The target is a DUF3718 domain-containing protein from Pseudidiomarina aestuarii.

Target sequence: MMKWLIRITLSIIIGSSGYHIPSQAQQLGVQNVSADTALAICSFIRTNDTRALKQKLQYERKRLRDIYTSVRCNNLSLIQFALRHNAHDVGRFLAISANPDSVMQAGDMEWAKLNNLLDTPTGNVLRERMTCVRKSRVNGAEESCSQLFRNNDSRTENTLSFRR

Starting minibinder sequence: QKEEKLISLIFKMAQNKKNFQEFKNFVKKEAPDDKELQKIVKELKKSAKNGPSMKAFKKFLKKTEGKKFLKLFEKWIME

Predicted starting complex, target first:
């Protein structure tokens, strides 16, 4: 390994010192999220690692709602990125947990439809949740949507109950 | 710091068989003529479990081939 590492270091020293991590964070509209944290979030979604994603958010003391609109992965929302990579364990977690207004503002339903990704484990959860949210807002009965995901929870995860 | 966080992500990827195989194939696709880099990627899983200290890997990542490795890893993540 070390045998191949003979290189002219002068130009690399300047380049390596000038890594543009701040430019990635600046391009993503860094609003309480460092470039390193954004890369880690995208990495855990890319690799379908829901546990690592949850642990990273906990370590940073962030909720998904705090970072959903400020972190973009390849210029995609977190749900779109999960769908693109068939990361359905993470994708279902994102579809259940993301703020519905952020999901609508990102256009995640339309993006998934245009890319033929609604008929996937993540897409089905996304569609069911957002259909319920829209019906609840028209009818003024938002509590039914949390029950939908309560039934899908096998008592192992955070059961979201808005009834009380 | 930054390098340690990237190394942690690299080793976590290398421990997952599916993700490691995908990254290995990605490197073959993106750098078909760079046999040294392809060999380094093949050895990554072994290095992650039994391999040199974190310091030795940090040293590699600061060299030319190591920087190329990092660029491909970040590209693969964001692909």
């Amino acid at each position: 390994m070390m045998k191949w590492l003979i290189r002219i270091t002068l130009s690399i020293i300047i380049g390596s010192s000038g890594y543009h991590i701040p430019s990635q964070a600046q391009q993503l509209g860094v609003q309480n999220v460092s470039a390193d944290t954004a890369l880690a979030i995208c990495s855990f979604i890319r690799t379908n690692d829901t546990r690592a994603l949850k642990q990273k958010l906990q370590y940073e003391r962030k909720r998904l709602r705090d970072i959903y609109t400020s972190v973009r992965c390849n210029n995609l929302s977190l749900i779109q990125f999960a769908l693109r990579h068939n990361a359905h364990d993470v994708g279902r977690f994102l579809a259940i947990s993301a703020n519905p207004d952020s999901v609508m503002q990102a256009g995640d339903m339309e993006w998934a439809k245009l890319n033929n990704l609604l008929d996937t484990p993540t897409g089905n959860v996304l569609r069911e949740r957002m259909t319920c949210v829209r019906k609840s807002r028209v009818n003024g009965a938002e509590e039914s949507c949390s029950q939908l995901f309560r039934n899908n929870d096998s008592r192992t995860e955070n059961t979201l109950s808005f009834r009380r | 710091q930054k390098e340690e966080k990237l190394i942690s992500l690299i080793f976590k990827m290398a421990q997952n068989k599916k993700n490691f195989q995908e990254f290995k194939n990605f490197v073959k696709k993106e750098a078909p003529d760079d046999k040294e880099l392809q060999k380094i990627v093949k050895e990554l899983k072994k290095s992650a479990k039994n391999g040199p200290s974190m310091k030795a890997f940090k040293k590699f990542l600061k060299k030319t081939e190591g920087k190329k490795f990092l660029k491909l890893f970040e590209k693969w993540i964001m692909e």

Every structure and binding effect here is a computer prediction, not a measurement.

## E36R/E74D/W76F

The binder's Glu36 has no steady target contact. Glu74 lies against the target's Leu39, and Trp76 against its Arg46 and Thr47, with a backbone hydrogen bond to Arg46. Where is E36R/E74D/W76F predicted to land relative to the parent, our starting design?

Below it, with no reliable pose. Shrinking two contacting side chains may cost packing, but no single mutation can be blamed.

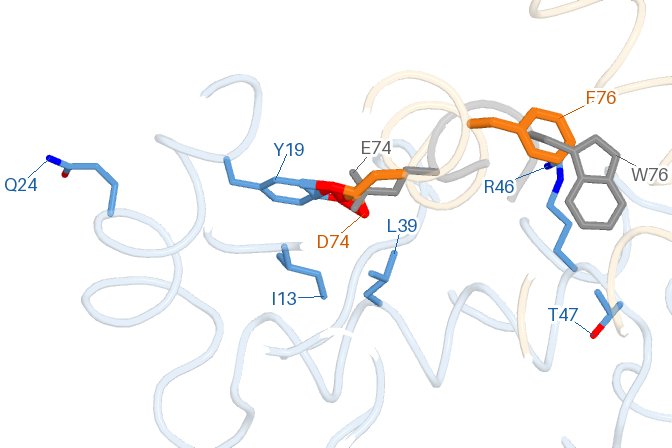
E74D and W76F near target Leu39, Arg46 and Thr47, with old side chains gray, new ones orange and target residues blue. These views use one predicted model apiece and draw its polar contacts as dashes; the text follows the consensus of the predictions, so the two can differ.

## F73Y

The binder's Phe73 has no lasting contact with the target. Is predicted binding worse or better with F73Y?

Worse, and the pose becomes uncertain. The contacts do not explain why an added hydroxyl matters here.

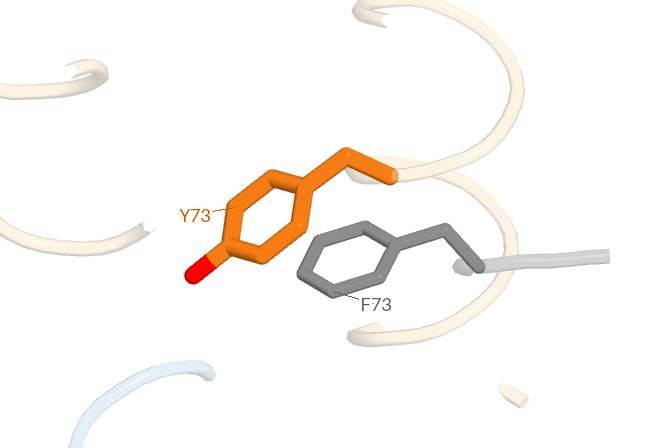
F73Y, with no target residue close enough to draw.

## K59L/T64V

In the binder's fourth helix, Lys59 makes no steady contact and Thr64 grazes the target's Ile12. Suppose we claim that K59L/T64V would impair recognition. True?

Not true: predicted recognition improves greatly, and this candidate becomes the parent. Neither new residue holds the target, but the pose shifts. The binder's Leu6 and Met13 now meet target Leu39 and Thr47, respectively, while its Met78 stops packing against target Asn74. The more hydrophobic pair may act indirectly, by settling the binder's helices.

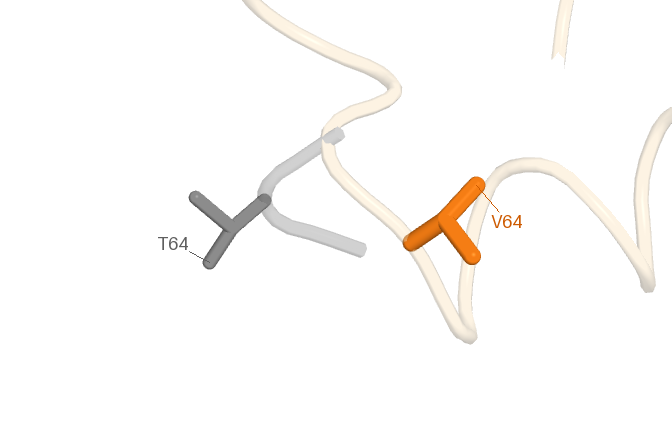
T64V, with the old binder laid onto the new pose and no target residue near enough to show.

## K2H/E79S

The binder's Lys2 brushes target Asp36 and Leu39. Its Glu79 forms a salt bridge with target Arg46 and backbone hydrogen bonds with Asn74 and Arg84. Where should K2H/E79S fall against the parent?

On par, by prediction, so the parent stays. His2 hydrogen-bonds to Asp36, and Ser79 to Arg46, keeping the Asn74 bond but not the Arg84 one. The binder's Met78 reaches Leu39, while Leu6 and Met13 lose their new contacts. Gains and losses may cancel.

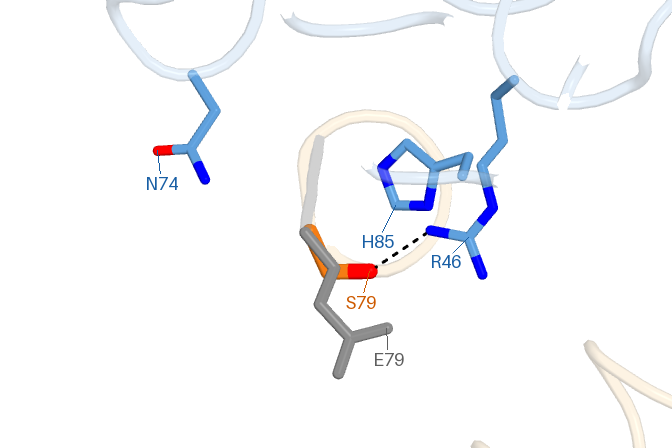
E79S beside target Arg46, Asn74 and His85.

## V41L

Val41, in the binder's third helix, has no steady target contact. Does V41L make modelled binding worse or better?

Better, and V41L is carried forward. Leu41 also stays off the target. The binder's Leu9 gains target Leu39, while its Ile77 loses that residue and its Lys12 loses Phe44 and Ala52. These exchanges hardly explain the gain; perhaps leucine, which favors helices more than valine does, steadies the fold.

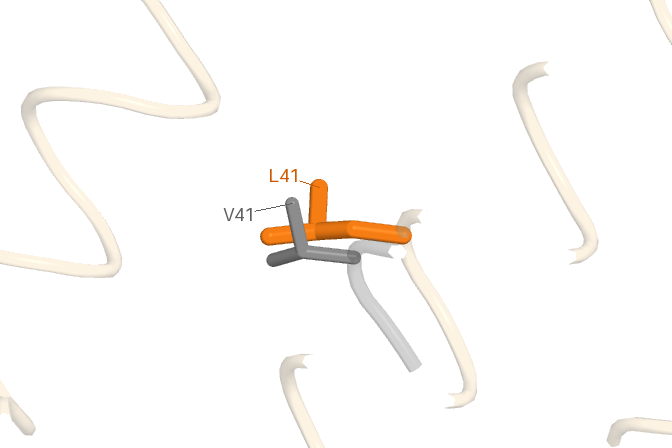
V41L, with no target residue within drawing range.

## K12N/E22W/F73A

The binder's Lys12 and Glu22 form salt bridges with target Asp49 and Arg46, respectively, and its Phe73 grazes Ser43. Is it true that K12N/E22W/F73A would impair recognition?

True: predicted recognition is much poorer, with no dependable pose. Two charges and an aromatic ring disappear together, so their costs cannot be separated.

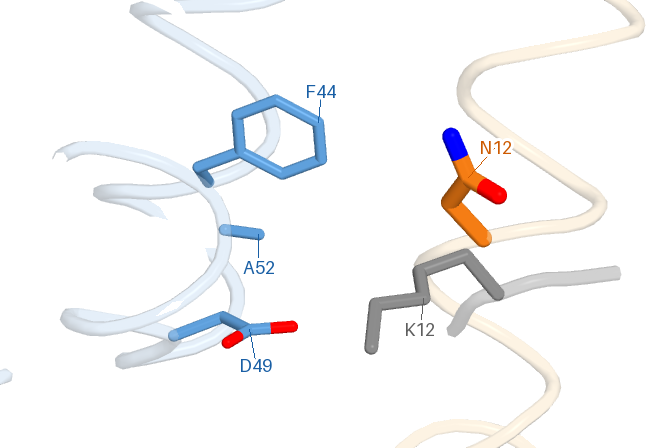
K12N laid onto the parent's pose, near target Phe44, Asp49 and Ala52.

## L9N/K12R

The binder's Leu9 nestles against target Leu39, Ala40, Ser43 and Phe44, while its Lys12 pairs with Asp49. Where do the predictions put L9N/K12R?

Far below the parent. Arg12 keeps the salt bridge and adds packing on Asp49 and Ala52, but Asn9 retains only Phe44. The pose shifts, and the binder's Glu74 takes up contact with Leu39 as Leu6 loses it. A polar amide on a largely hydrophobic patch is the likelier cause, though it is not tested alone.

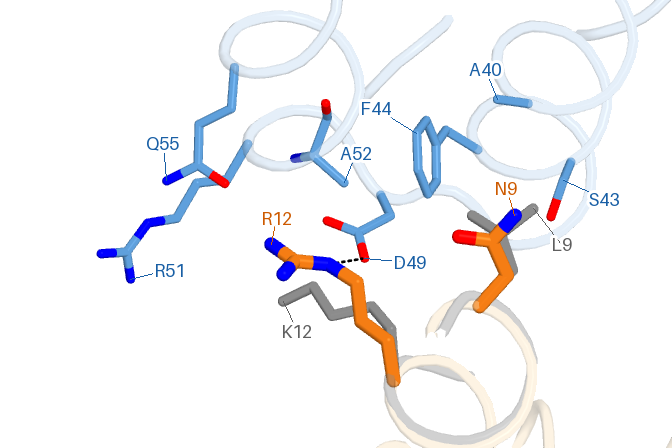
L9N and K12R near target Ala40, Ser43, Phe44 and Asp49, with the old binder laid onto the new pose.

## F73L

The binder's Phe73 makes only glancing contact with target Ser43. Is binding expected to be worse or better with F73L?

Much worse, and no pose is convincing. So light a contact cannot account for that. The ring may support the binder's own packing in a way leucine cannot.

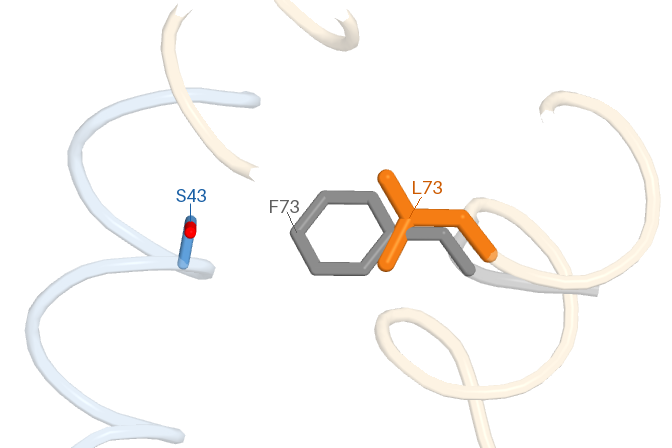
F73L laid onto the parent's pose, beside target Ser43.

## K5L/F73Y/M78F

The binder's Lys5 rests on target Asp36, and its Phe73 skims Ser43. Its Met78 lies against target Cys42 and Cys73, with a backbone hydrogen bond to Asn74. Would K5L/F73Y/M78F impair recognition?

No: predicted recognition improves, and all three mutations enter the parent. Leu5 covers Asp36 and Leu39, and Tyr73 hydrogen-bonds to Ser43. Phe78 keeps methionine's contacts and adds packing on target Leu39, Asn74 and Phe81. The binder's Lys2 gains Leu39 as Leu9 loses it.

Fuller hydrophobic coverage plausibly helps, but the credit is shared. F73Y alone set back the starting design, so tyrosine may depend on the changed surroundings or simply be offset by its partners.

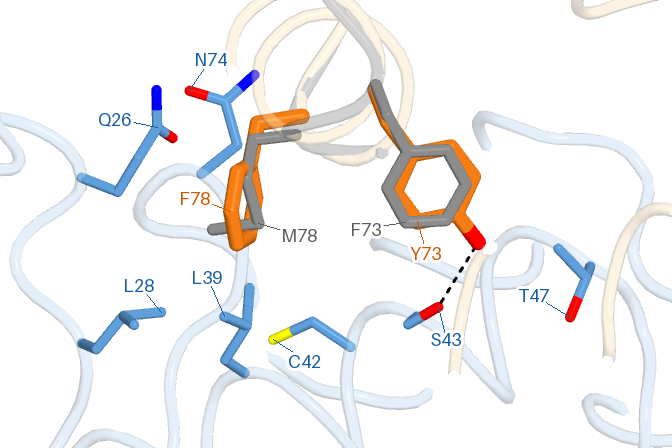
M78F and F73Y near target Leu39, Cys42, Ser43 and Asn74, with the old binder laid onto the new pose.

## E74D/I77M

The binder's Glu74 only brushes target Leu39, while its Ile77 sits against Cys42, Ser43 and Arg46. Where does E74D/I77M land in the predictions?

Below the parent. Asp74 still brushes Leu39, and Met77 trades Cys42 for Leu39. Flexible methionine may fit less snugly than branched isoleucine, or aspartate may weaken the helix.

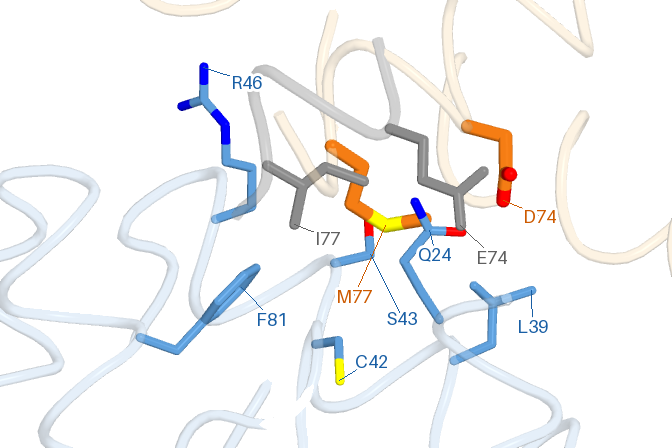
I77M and E74D near target Leu39, Cys42, Ser43 and Arg46.

## Q1H/L9D/E74D

The binder's Gln1 has no steady contact, its Leu9 covers target Ala40, Ser43 and Phe44, and its Glu74 grazes Leu39. Is predicted binding worse or better with Q1H/L9D/E74D?

Far worse, without a trustworthy pose. Burying a charge at position 9 is probably costly, echoing the asparagine candidate, though the other mutations may contribute.

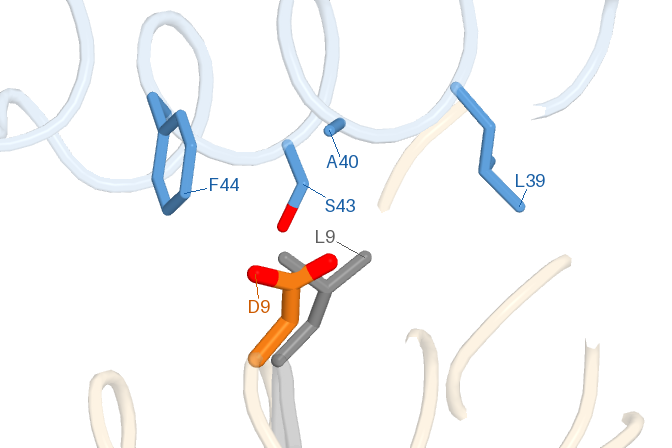
L9D laid onto the parent's pose, among target Leu39, Ala40, Ser43 and Phe44.

## E22D/Y73F/I77Y

The binder's Glu22 pairs with target Arg46, its Tyr73 hydrogen-bonds to Ser43, and its Ile77 contacts both, along with Cys42. Someone claims E22D/Y73F/I77Y would impair recognition. True?

True, and severely so in the prediction, which finds no reliable pose. A bulky ring at position 77 may crowd the target's helix, but the lost hydroxyl and shortened acid are also suspects.

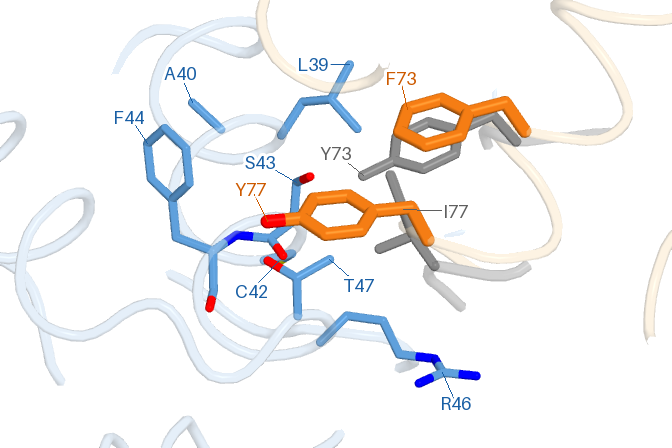
I77Y and Y73F laid onto the parent's pose, near target Cys42, Ser43 and Arg46.

## Q1S/S8A/K12H

The binder's Gln1 and Ser8 lack steady contacts, and its Lys12 bridges to target Asp49. Where is Q1S/S8A/K12H expected to stand?

Level with the parent, which we keep. Ser1 grazes target Asp36, and Ala8 stays clear. His12 hydrogen-bonds to Asp49 and leans on Phe44 and Ala52, which may make up for the salt bridge.

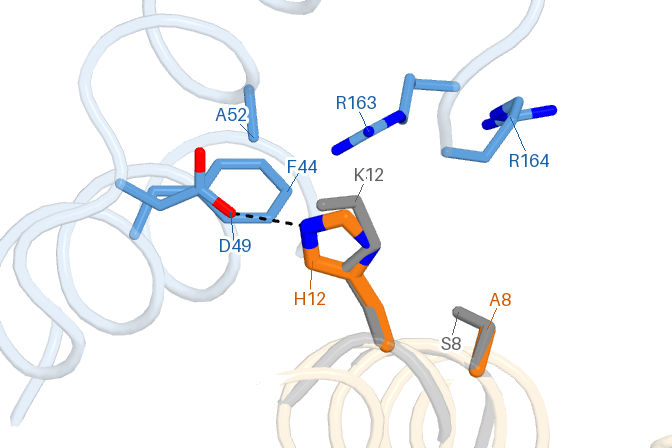
K12H and S8A with target Phe44, Asp49 and Ala52, the old binder laid onto the new pose.

## Q1F

Gln1, at the binder's tip, has no regular target partner. Does Q1F make computed binding worse or better?

Neither; it is about unchanged, and the parent stands. Phe1 only skims target Asp36, apparently burying too little surface to matter.

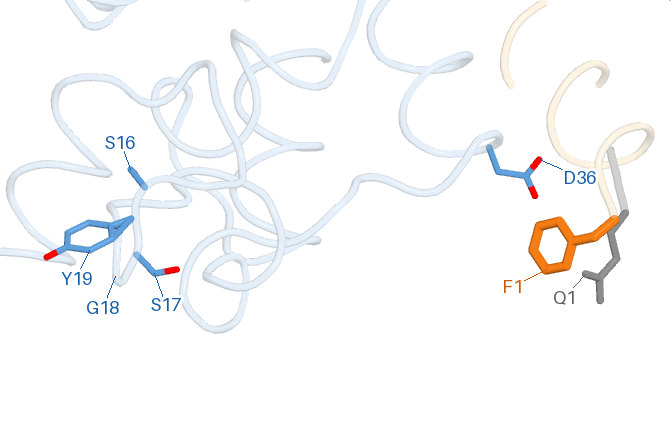
Q1F near target Gly18, Tyr19 and Asp36.

## E4N

Glu4, in the binder's first helix, makes no lasting target contact. Is it true that E4N would impair recognition?

Not true: predicted recognition holds steady, and we keep the parent. Asn4 finds no partner either, so this charge seems dispensable.

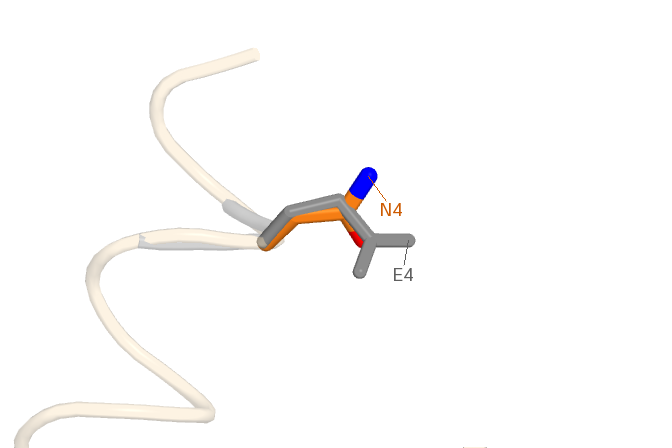
E4N, with the old binder laid onto the new pose and no target residue close enough to show.

## E22R

The binder's Glu22 forms a salt bridge with target Arg46. Where do the predictions place the charge reversal E22R?

On par with the parent, which remains. Arg22 makes no steady contact, while the binder's Ile77 gains a backbone hydrogen bond to Arg46. The bridge seems expendable, perhaps because the binder's last helix and tail also hold that arginine.

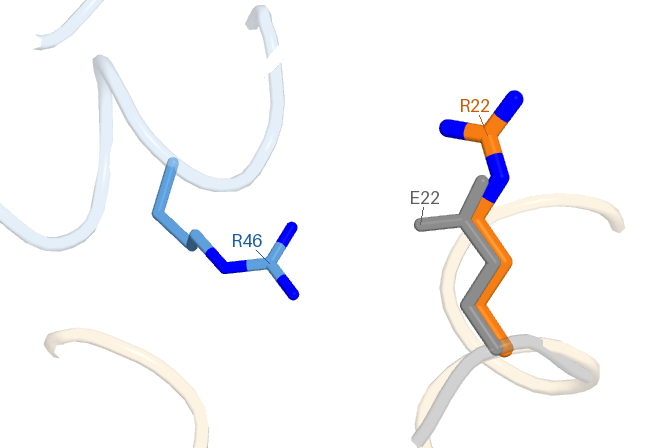
E22R beside target Arg46.

## E4D/I77S/E79F

The binder's Glu4 has no steady partner, and its Ile77 lies on target Cys42, Ser43 and Arg46. Its Glu79 bridges to Arg46 and makes a backbone hydrogen bond with Arg84. Is modelled binding worse or better with E4D/I77S/E79F?

Much worse, and the pose moves. Asp4 stays clear, Ser77 loses Cys42, and Phe79 gives up the salt bridge, making backbone bonds with target Arg84 and His85. The binder's Phe78 also loses Cys42, and its Lys2 loses Leu39. Since a candidate with serine at 79 held level without that bridge, lost packing at 77 is a plausible, unproven cause.

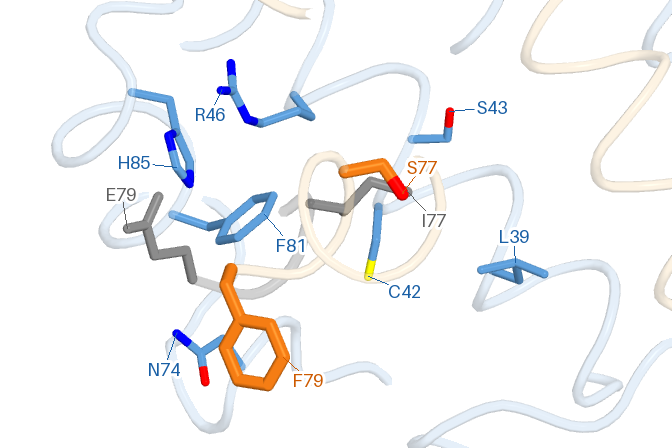
I77S and E79F near target Cys42, Ser43, Arg46 and His85.

## What the target favors

The best design carries K5L/V41L/K59L/T64V/F73Y/M78F. It is predicted to bind far better than the start, with a confidently modelled interface.

Final sequence: QKEELLISLIFKMAQNKKNFQEFKNFVKKEAPDDKELQKILKELKKSAKNGPSMKAFKLFLKKVEGKKFLKLYEKWIFE

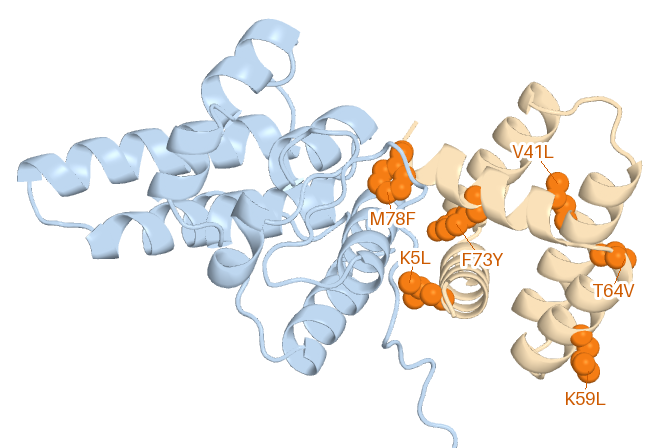
The whole final complex, with the target pale blue, the binder pale orange and side chains changed from the start as orange spheres.

The predictions favor hydrophobic coverage of the target's helix from Asp36 to Thr47. On the binder's first helix, Leu5 and Leu6 cover target Leu39, Leu9 covers Ala40, Ser43 and Phe44, and Met13 meets Thr47. On its last helix, Trp76 lies against target Arg46 and Thr47, Ile77 against Cys42 and Ser43, and Phe78 reaches Cys73 and Phe81. Binder position 73 appears to need an aromatic ring, with tyrosine's bond to Ser43 appearing only in the later setting.

Polar contacts look more flexible. Binder position 12 suits a side chain that can bond to target Asp49, and the salt bridges from positions 22 and 79 to target Arg46 can each be lost in candidates that hold level. Away from the interface, the predictions favor Leu41 and the Leu59/Val64 pair in the binder.

They argue against leucine at binder position 73, polar residues at 9, replacing Ile77, and aspartate at 74, although only the first of these is tested on its own.